# Editing a minibinder against ribonuclease VapC

The target is ribonuclease VapC from Alphaproteobacteria: MMIDASALVAILLREPDAAELVMAIADAKAPFTSPIAVYETICALMRVNAWGAPEAEAAVREFLDAGSIRVCATTDGMISTAAMAFDRFGKGRHPAQLNLGNCFAYACAKTYRAPLLHKGDDFPRTDLELVHKG

The starting binder is: MSKEEKEEKRENLREFRKVLAEKIAELEESESDDEDSEEEKERKKRKMSFLKWLLKIKFVPKL

The predicted pose of the binder on its target:
């Protein structure tokens, strides 16, 4: 199961669906995320909590450790997959409106053949396999 | 942050804690299930540890 930044942010900020997202992670056999998703999550915590980068990163990494969530590398092979995701589903091209971060979350999930845990309406408008919450 | 936004955030936190506590209790009740494989017992243990850790931390954002 690939975990998108949107899910990490929702959990760490205790958004209304945080408990459902936590349960999905807790039930996963091999939960993982990507460096880009971690970076996006760090940036979100910096904005919302008015934290510096070290404080935000520490909070994200404590959560990843507690959940046994691996950080899998973004690889050279993901470039083509991310570019194809933007061509098909990208902002200004498709109702899914995938941005840079979304396209690499897409590429990561496809490369590792894993369903994506996410929040929001963008990824449901793509061909990705998604984690069903609940 | 408005009074309404603060109350909504407190309610979200209470609901989050309630759901996690209920799941922890459910997992504790099932610990003695002899039908579980060693792999399933370890998964239950990791789940409980993760949920208990989440109840201890306070990522209460400033808004």

All structures and binding changes described here are computational predictions, not experimental observations.

## L20->W, K47->Q, F50->K, P61->V

This variant ranks far worse than its parent, the starting binder. In the parent, F50 on helix 2 covers a largely nonpolar patch of target I25, A26, F63, A66 and G67, while K47 forms a salt bridge with target D27. Putting a charge on that patch and removing the ion pair may both hurt, but the variant has no reliable pose to inspect.

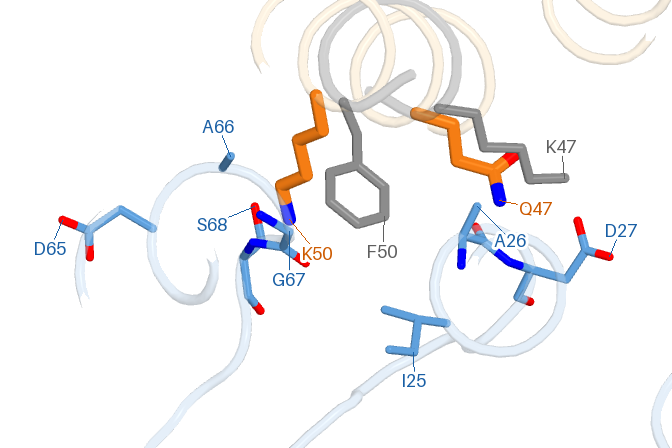
F50->K and K47->Q, overlaid on the parent's pose, with old side chains gray, new ones orange, and target residues including A26 and D27 blue. In every panel, a dashed line is a polar contact in that particular model; some don't hold up in repeat predictions, and the text doesn't count them.

## V19->L, F50->S, L54->I, F59->I

Predicted affinity falls steeply, and the binder cannot be placed with confidence. The parent's L54 rests against target V22 and F63, sharing a patch with F50. Small, polar serine probably leaves that surface uncovered, and isoleucine's different branching may add to the loss.

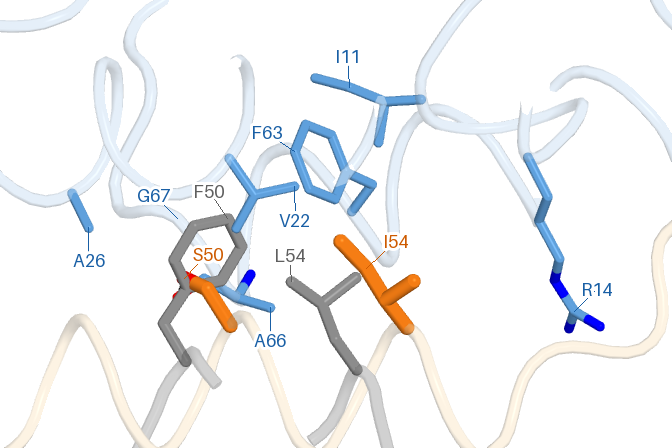
F50->S and L54->I near target V22, A26 and F63.

## L51->Y, I57->Y, F59->P, V60->P

The variant ranks better and becomes the parent. Where binder L51 touched target M23, the larger Y51 spans target V22, M23 and A26. In the binder's loop, P59 gives up target L12 and A59 for target W51, which P60 also touches and hydrogen-bonds through its backbone. Binder Y57 only grazes the surface. Broader packing and a stiffer loop may both help.

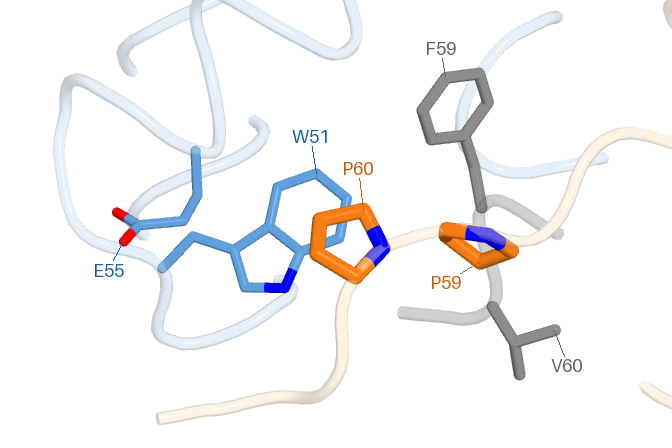
F59->P and V60->P by target W51 and E55, with the old binder overlaid on the new pose.

## L13->G, F50->Y, P60->I, L63->K

Predicted affinity is much lower than the new parent's. Binder Y50 keeps phenylalanine's contacts and adds a hydrogen bond to the backbone of target V22, but I60 and K63 let go of target W51 and A50. The loosened loop, or the cost of burying a hydroxyl, may outweigh that bond.

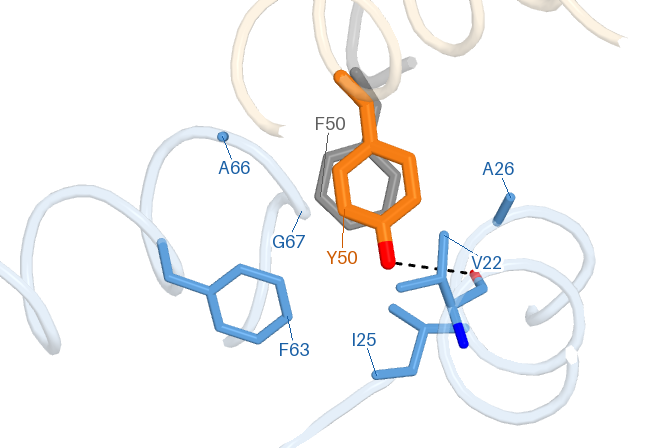
F50->Y among target V22, I25 and F63.

## F50->N, L54->Y, Y57->A, P60->L

This combination ranks far worse and yields no dependable pose. The parent's F50 and L54 both meet target V22 and F63. Asparagine is plausibly too polar for that surface, and tyrosine too bulky for leucine's place.

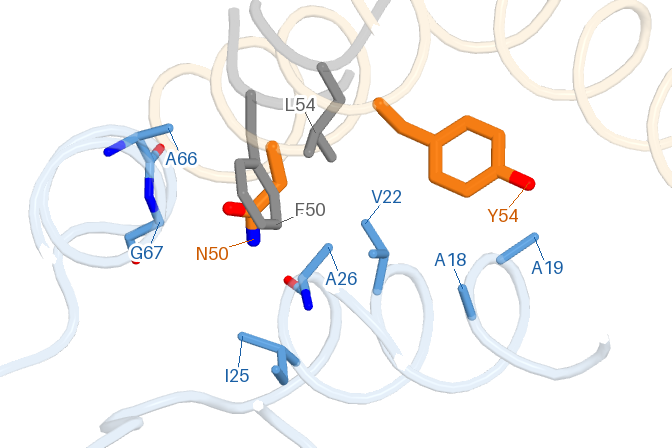
F50->N and L54->Y near target A18, V22 and A26.

## F50->M, L54->V, P59->V, L63->Y

Predicted affinity falls sharply. Binder M50 and V54 retain most of the old partners, though these smaller side chains may fill the space less well. In the loop, V59 moves from target W51 to target L13 and R14, P60 loses its hydrogen bond, and Y63 leaves target A50.

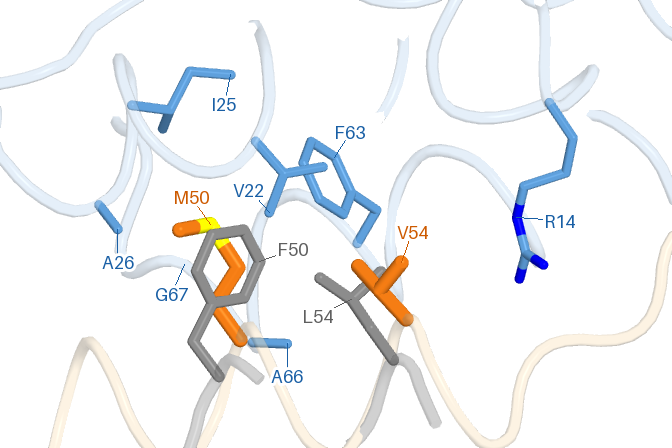
F50->M and L54->V beside target R14, V22 and F63.

## N12->Y, V19->M, R43->Y, L63->M

The variant ranks worse. Binder Y12, Y43 and M63 gain hydrogen bonds to the target backbone at R14, D27 and V48, respectively. However, target W51 loses its packing with binder P59 and its bond to P60. Exposed hydrogen bonds compete with water, so the gains may not repay these losses.

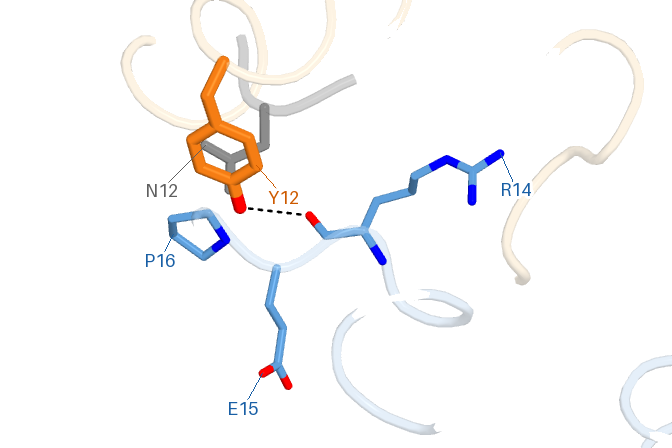
N12->Y next to target R14, E15 and P16.

## V19->K, F50->V, Y57->F, L63->Y

Here predicted affinity is far lower. Binder V50 still touches target F63, A66 and G67 but no longer reaches target V22, I25 or A26, and K19 loses target M23. Although binder F57 gains packing, it apparently cannot make up for the uncovered surface.

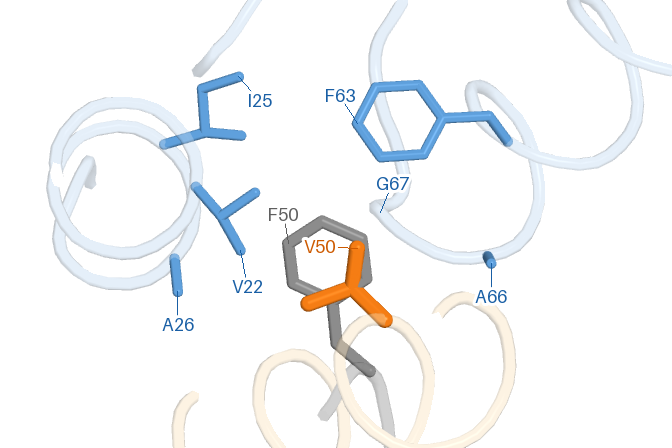
F50->V facing target V22, A26 and F63.

## F16->L, L20->Y, K47->M, F50->W

The result ranks much worse than the parent. Binder W50 keeps the old contacts and extends to target I69, but L16 loses target V22, and neutral M47 cannot form the salt bridge with target D27. Either loss could matter, as could crowding by the larger ring.

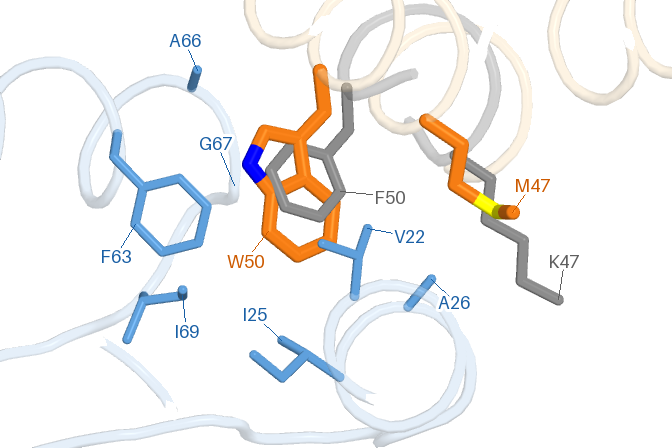
F50->W and K47->M near target A26, F63 and I69.

## E8->K, K47->R, Y51->A, P60->V

Predicted affinity falls a long way, and no trustworthy pose emerges. Alanine removes the binder ring that covered target V22, M23 and A26, while valine replaces the proline lying against target W51. Lost packing and a floppier loop are possible causes.

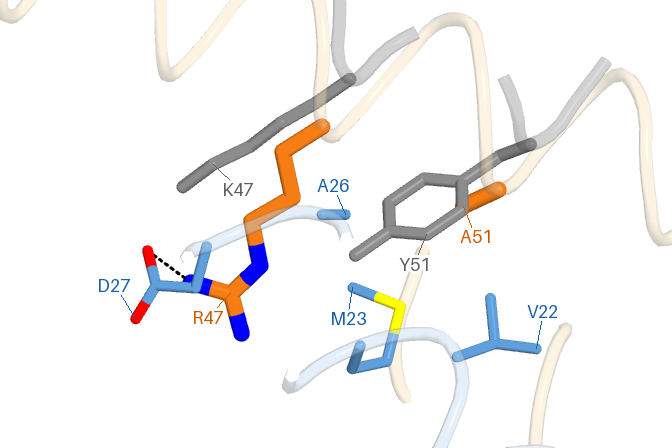
K47->R and Y51->A by target V22, M23, A26 and D27.

## K6->R, Q23 in place of K23, W53->F, P61->Y

With K6->R, K23->Q, W53->F and P61->Y, predicted affinity rises, and this variant becomes the parent. Binder Y61 trades proline's hydrogen bond with target W51 for packing against target L13 and V48 and a bond to that leucine's backbone. Binder Y57 now engages target L12, R14 and A59. The smaller F53 keeps target E62 and A66 but releases F63; binder Q23 stays on target M23, and R6 makes no lasting contact. A better-seated loop may explain the gain.

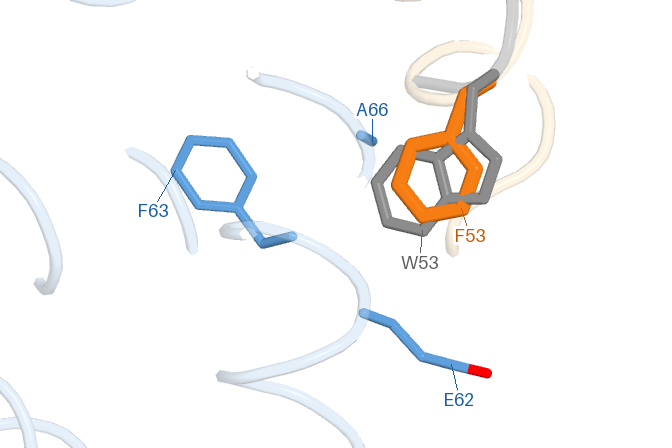
W53->F alongside target E62, F63 and A66.

## F50->M, Y57->Q, K58->W, P60->L

Against the updated parent, this variant ranks far worse. Binder M50 loses target V22 and A66, and Q57 merely brushes target R14, giving up tyrosine's packing and hydrogen bonds. New contacts from binder W58 to target W51 and A59 seem a poor exchange.

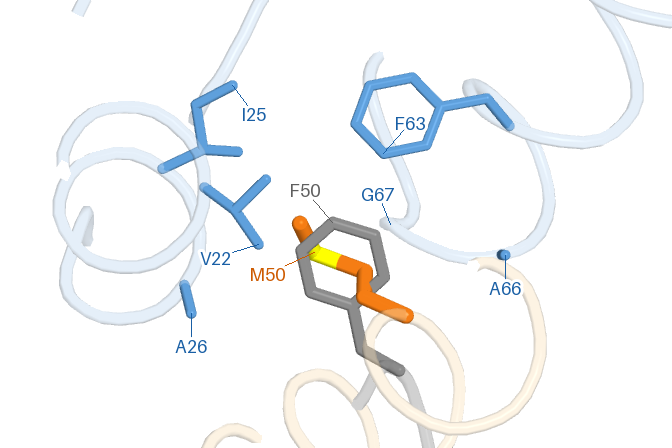
F50->M among target V22, F63 and A66.

## Q23->M, F50->W, K58->D, Y61->S

Predicted affinity is much lower. Despite its size, binder W50 loses target I25 and A26, suggesting an awkward fit. Binder S61 keeps none of tyrosine's hold on target L13 and V48, so helix and loop may both be weakened.

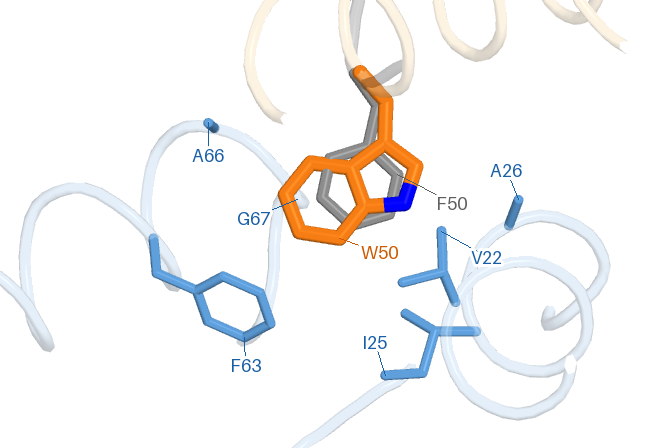
F50->W near target I25, A26 and F63.

## E31->L, D33->A, K56->R, K58->P

This variant ranks better, and its edits are carried forward. The contacts do not explain why: binder positions 31, 33 and 56 have no persistent partner before or after, and P58 skims target R14 just as lysine did. Effects on the binder's folding or charge are possible.

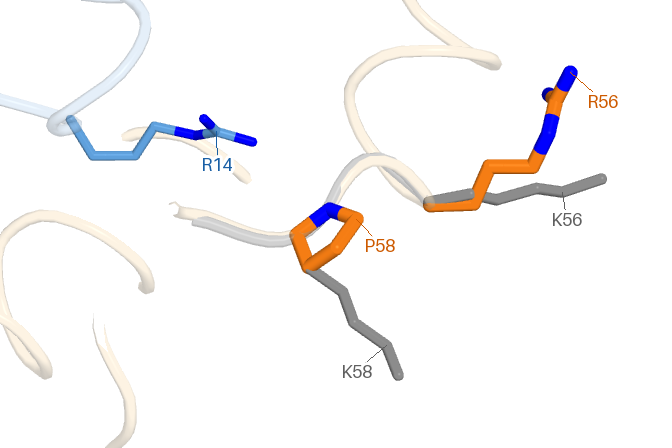
K58->P and K56->R with target R14.

## N12->D, L20->A, K47->R, F53->M

Predicted affinity falls markedly. Binder R47 preserves the salt bridge, D12 stays on target P16, and M53 adds target F63. On helix 1, however, A20 makes no lasting contact, F16 loses target A19 and V22, and V19 loses target A19. Looser seating of that helix may be responsible.

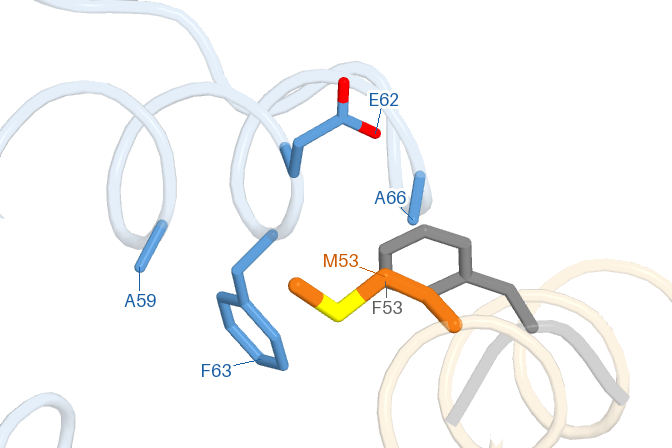
F53->M beside target E62, F63 and A66.

## N12->V, L13->I, F16->Y, Y61->R

The variant ranks far worse. Binder V12 keeps target P16 and I13 settles against target R14, but Y16 loses target V22. Binder R61 abandons target L13 and V48, nonpolar partners that probably suit a ring better than a charged side chain.

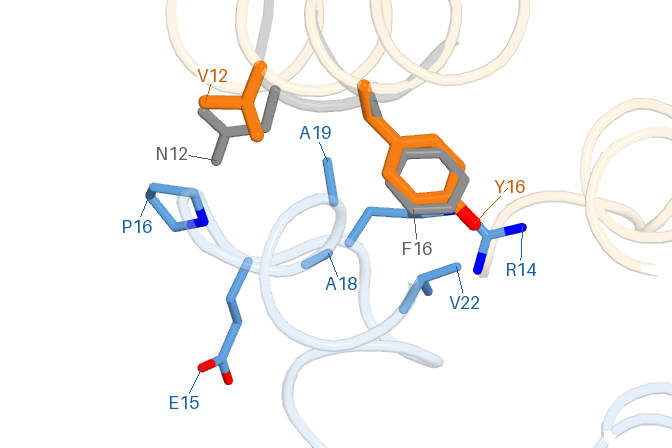
F16->Y and N12->V near target R14, P16 and V22.

## F16->I, L20->M, Q23->E, Y61->T

Predicted affinity is far lower than the parent's. Binder I16 loses target A19 and V22, although M20 now lies against both. Binder T61 only grazes target N49. The shorter, branched side chains at 16 and 61 seem to lack the reach of the rings they replace.

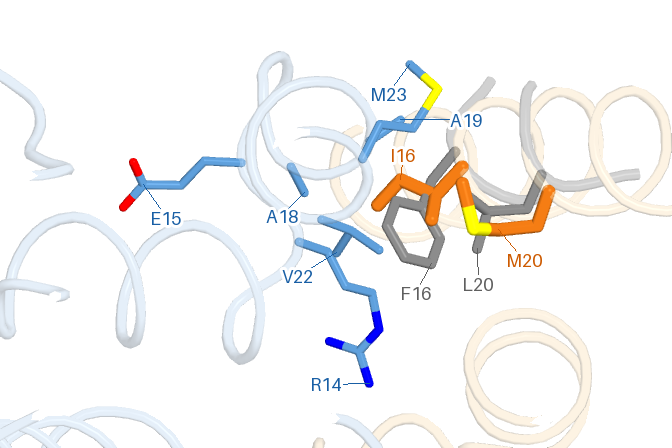
F16->I and L20->M by target A18, A19 and V22.

## L13->Q, F16->Q, V19->M, F53->V

This set ranks much worse, and the binder shifts on the target. Of phenylalanine's partners, binder Q16 retains only target R14, while M19 disengages and V53 swaps target A66 for F63. The salt bridge from binder K47 also breaks. Losing helix 1's nonpolar anchor may unsettle the whole interface.

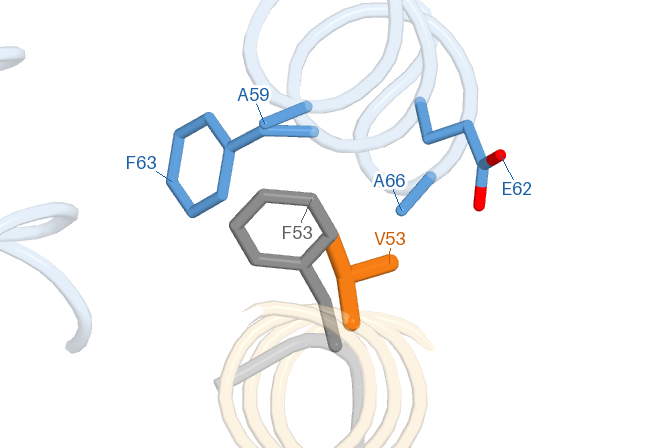
F53->V near target E62, F63 and A66, with the old binder overlaid on the new pose.

## F16->G, F50->L, L54->E, Y57->Q

Predicted affinity falls heavily, and the pose moves. Binder G16 has no side chain to pack, L50 loses target I25, E54 loses target F63, and Q57 keeps only target R14. Removing these rings while placing a charge against target V22 probably undermines the hydrophobic core of the interface.

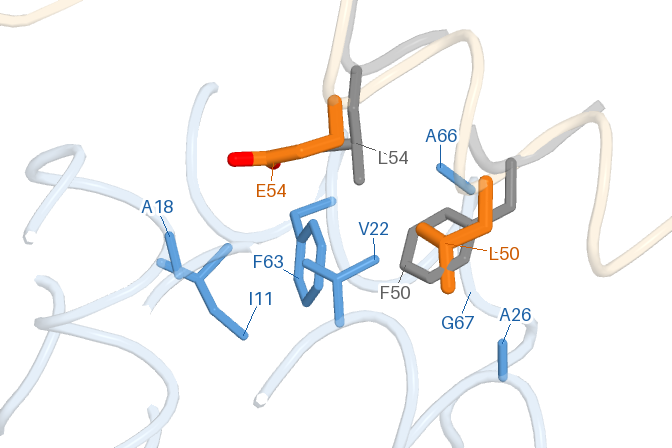
F50->L and L54->E among target V22, A26 and F63.

## The resulting design

The best design is the variant made by E31->L, D33->A, K56->R and K58->P. It inherits L51->Y, I57->Y, F59->P and V60->P, along with K6->R, K23->Q, W53->F and P61->Y. It ranks far better than the start, and its interface is predicted with confidence.

Its sequence is: MSKEEREEKRENLREFRKVLAEQIAELEESLSADEDSEEEKERKKRKMSFYKFLLRYPPPYKL

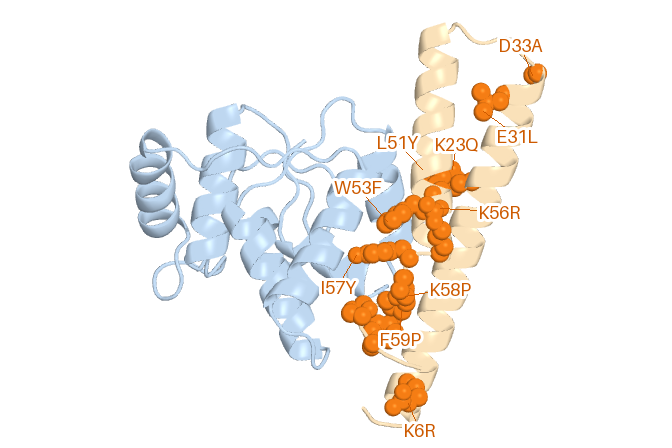
The whole final complex, with the target pale blue, the binder pale orange, and side chains that differ from the start as orange spheres.

## What this target wants from a binder

The predictions favor closely fitted nonpolar side chains around target V22 and F63: phenylalanine at binder positions 16 and 50, and leucine at 54. Every variant replacing any of them ranks far worse, although edits always come in groups, so no single effect is isolated.

Around this core, the favored binder has K47 paired with target D27, Y51 over target V22 and A26, and F53 against target E62 and A66. Its loop holds P60 by target W51, with Y57 and Y61 combining ring packing near target L12 and L13 with hydrogen bonds to the target backbone.

The predictions argue against polar, charged, smaller or bulkier replacements in the core, and against stripping the loop of its tyrosines. In these variants, extra hydrogen bonds elsewhere do not rescue predicted affinity once that packing is lost.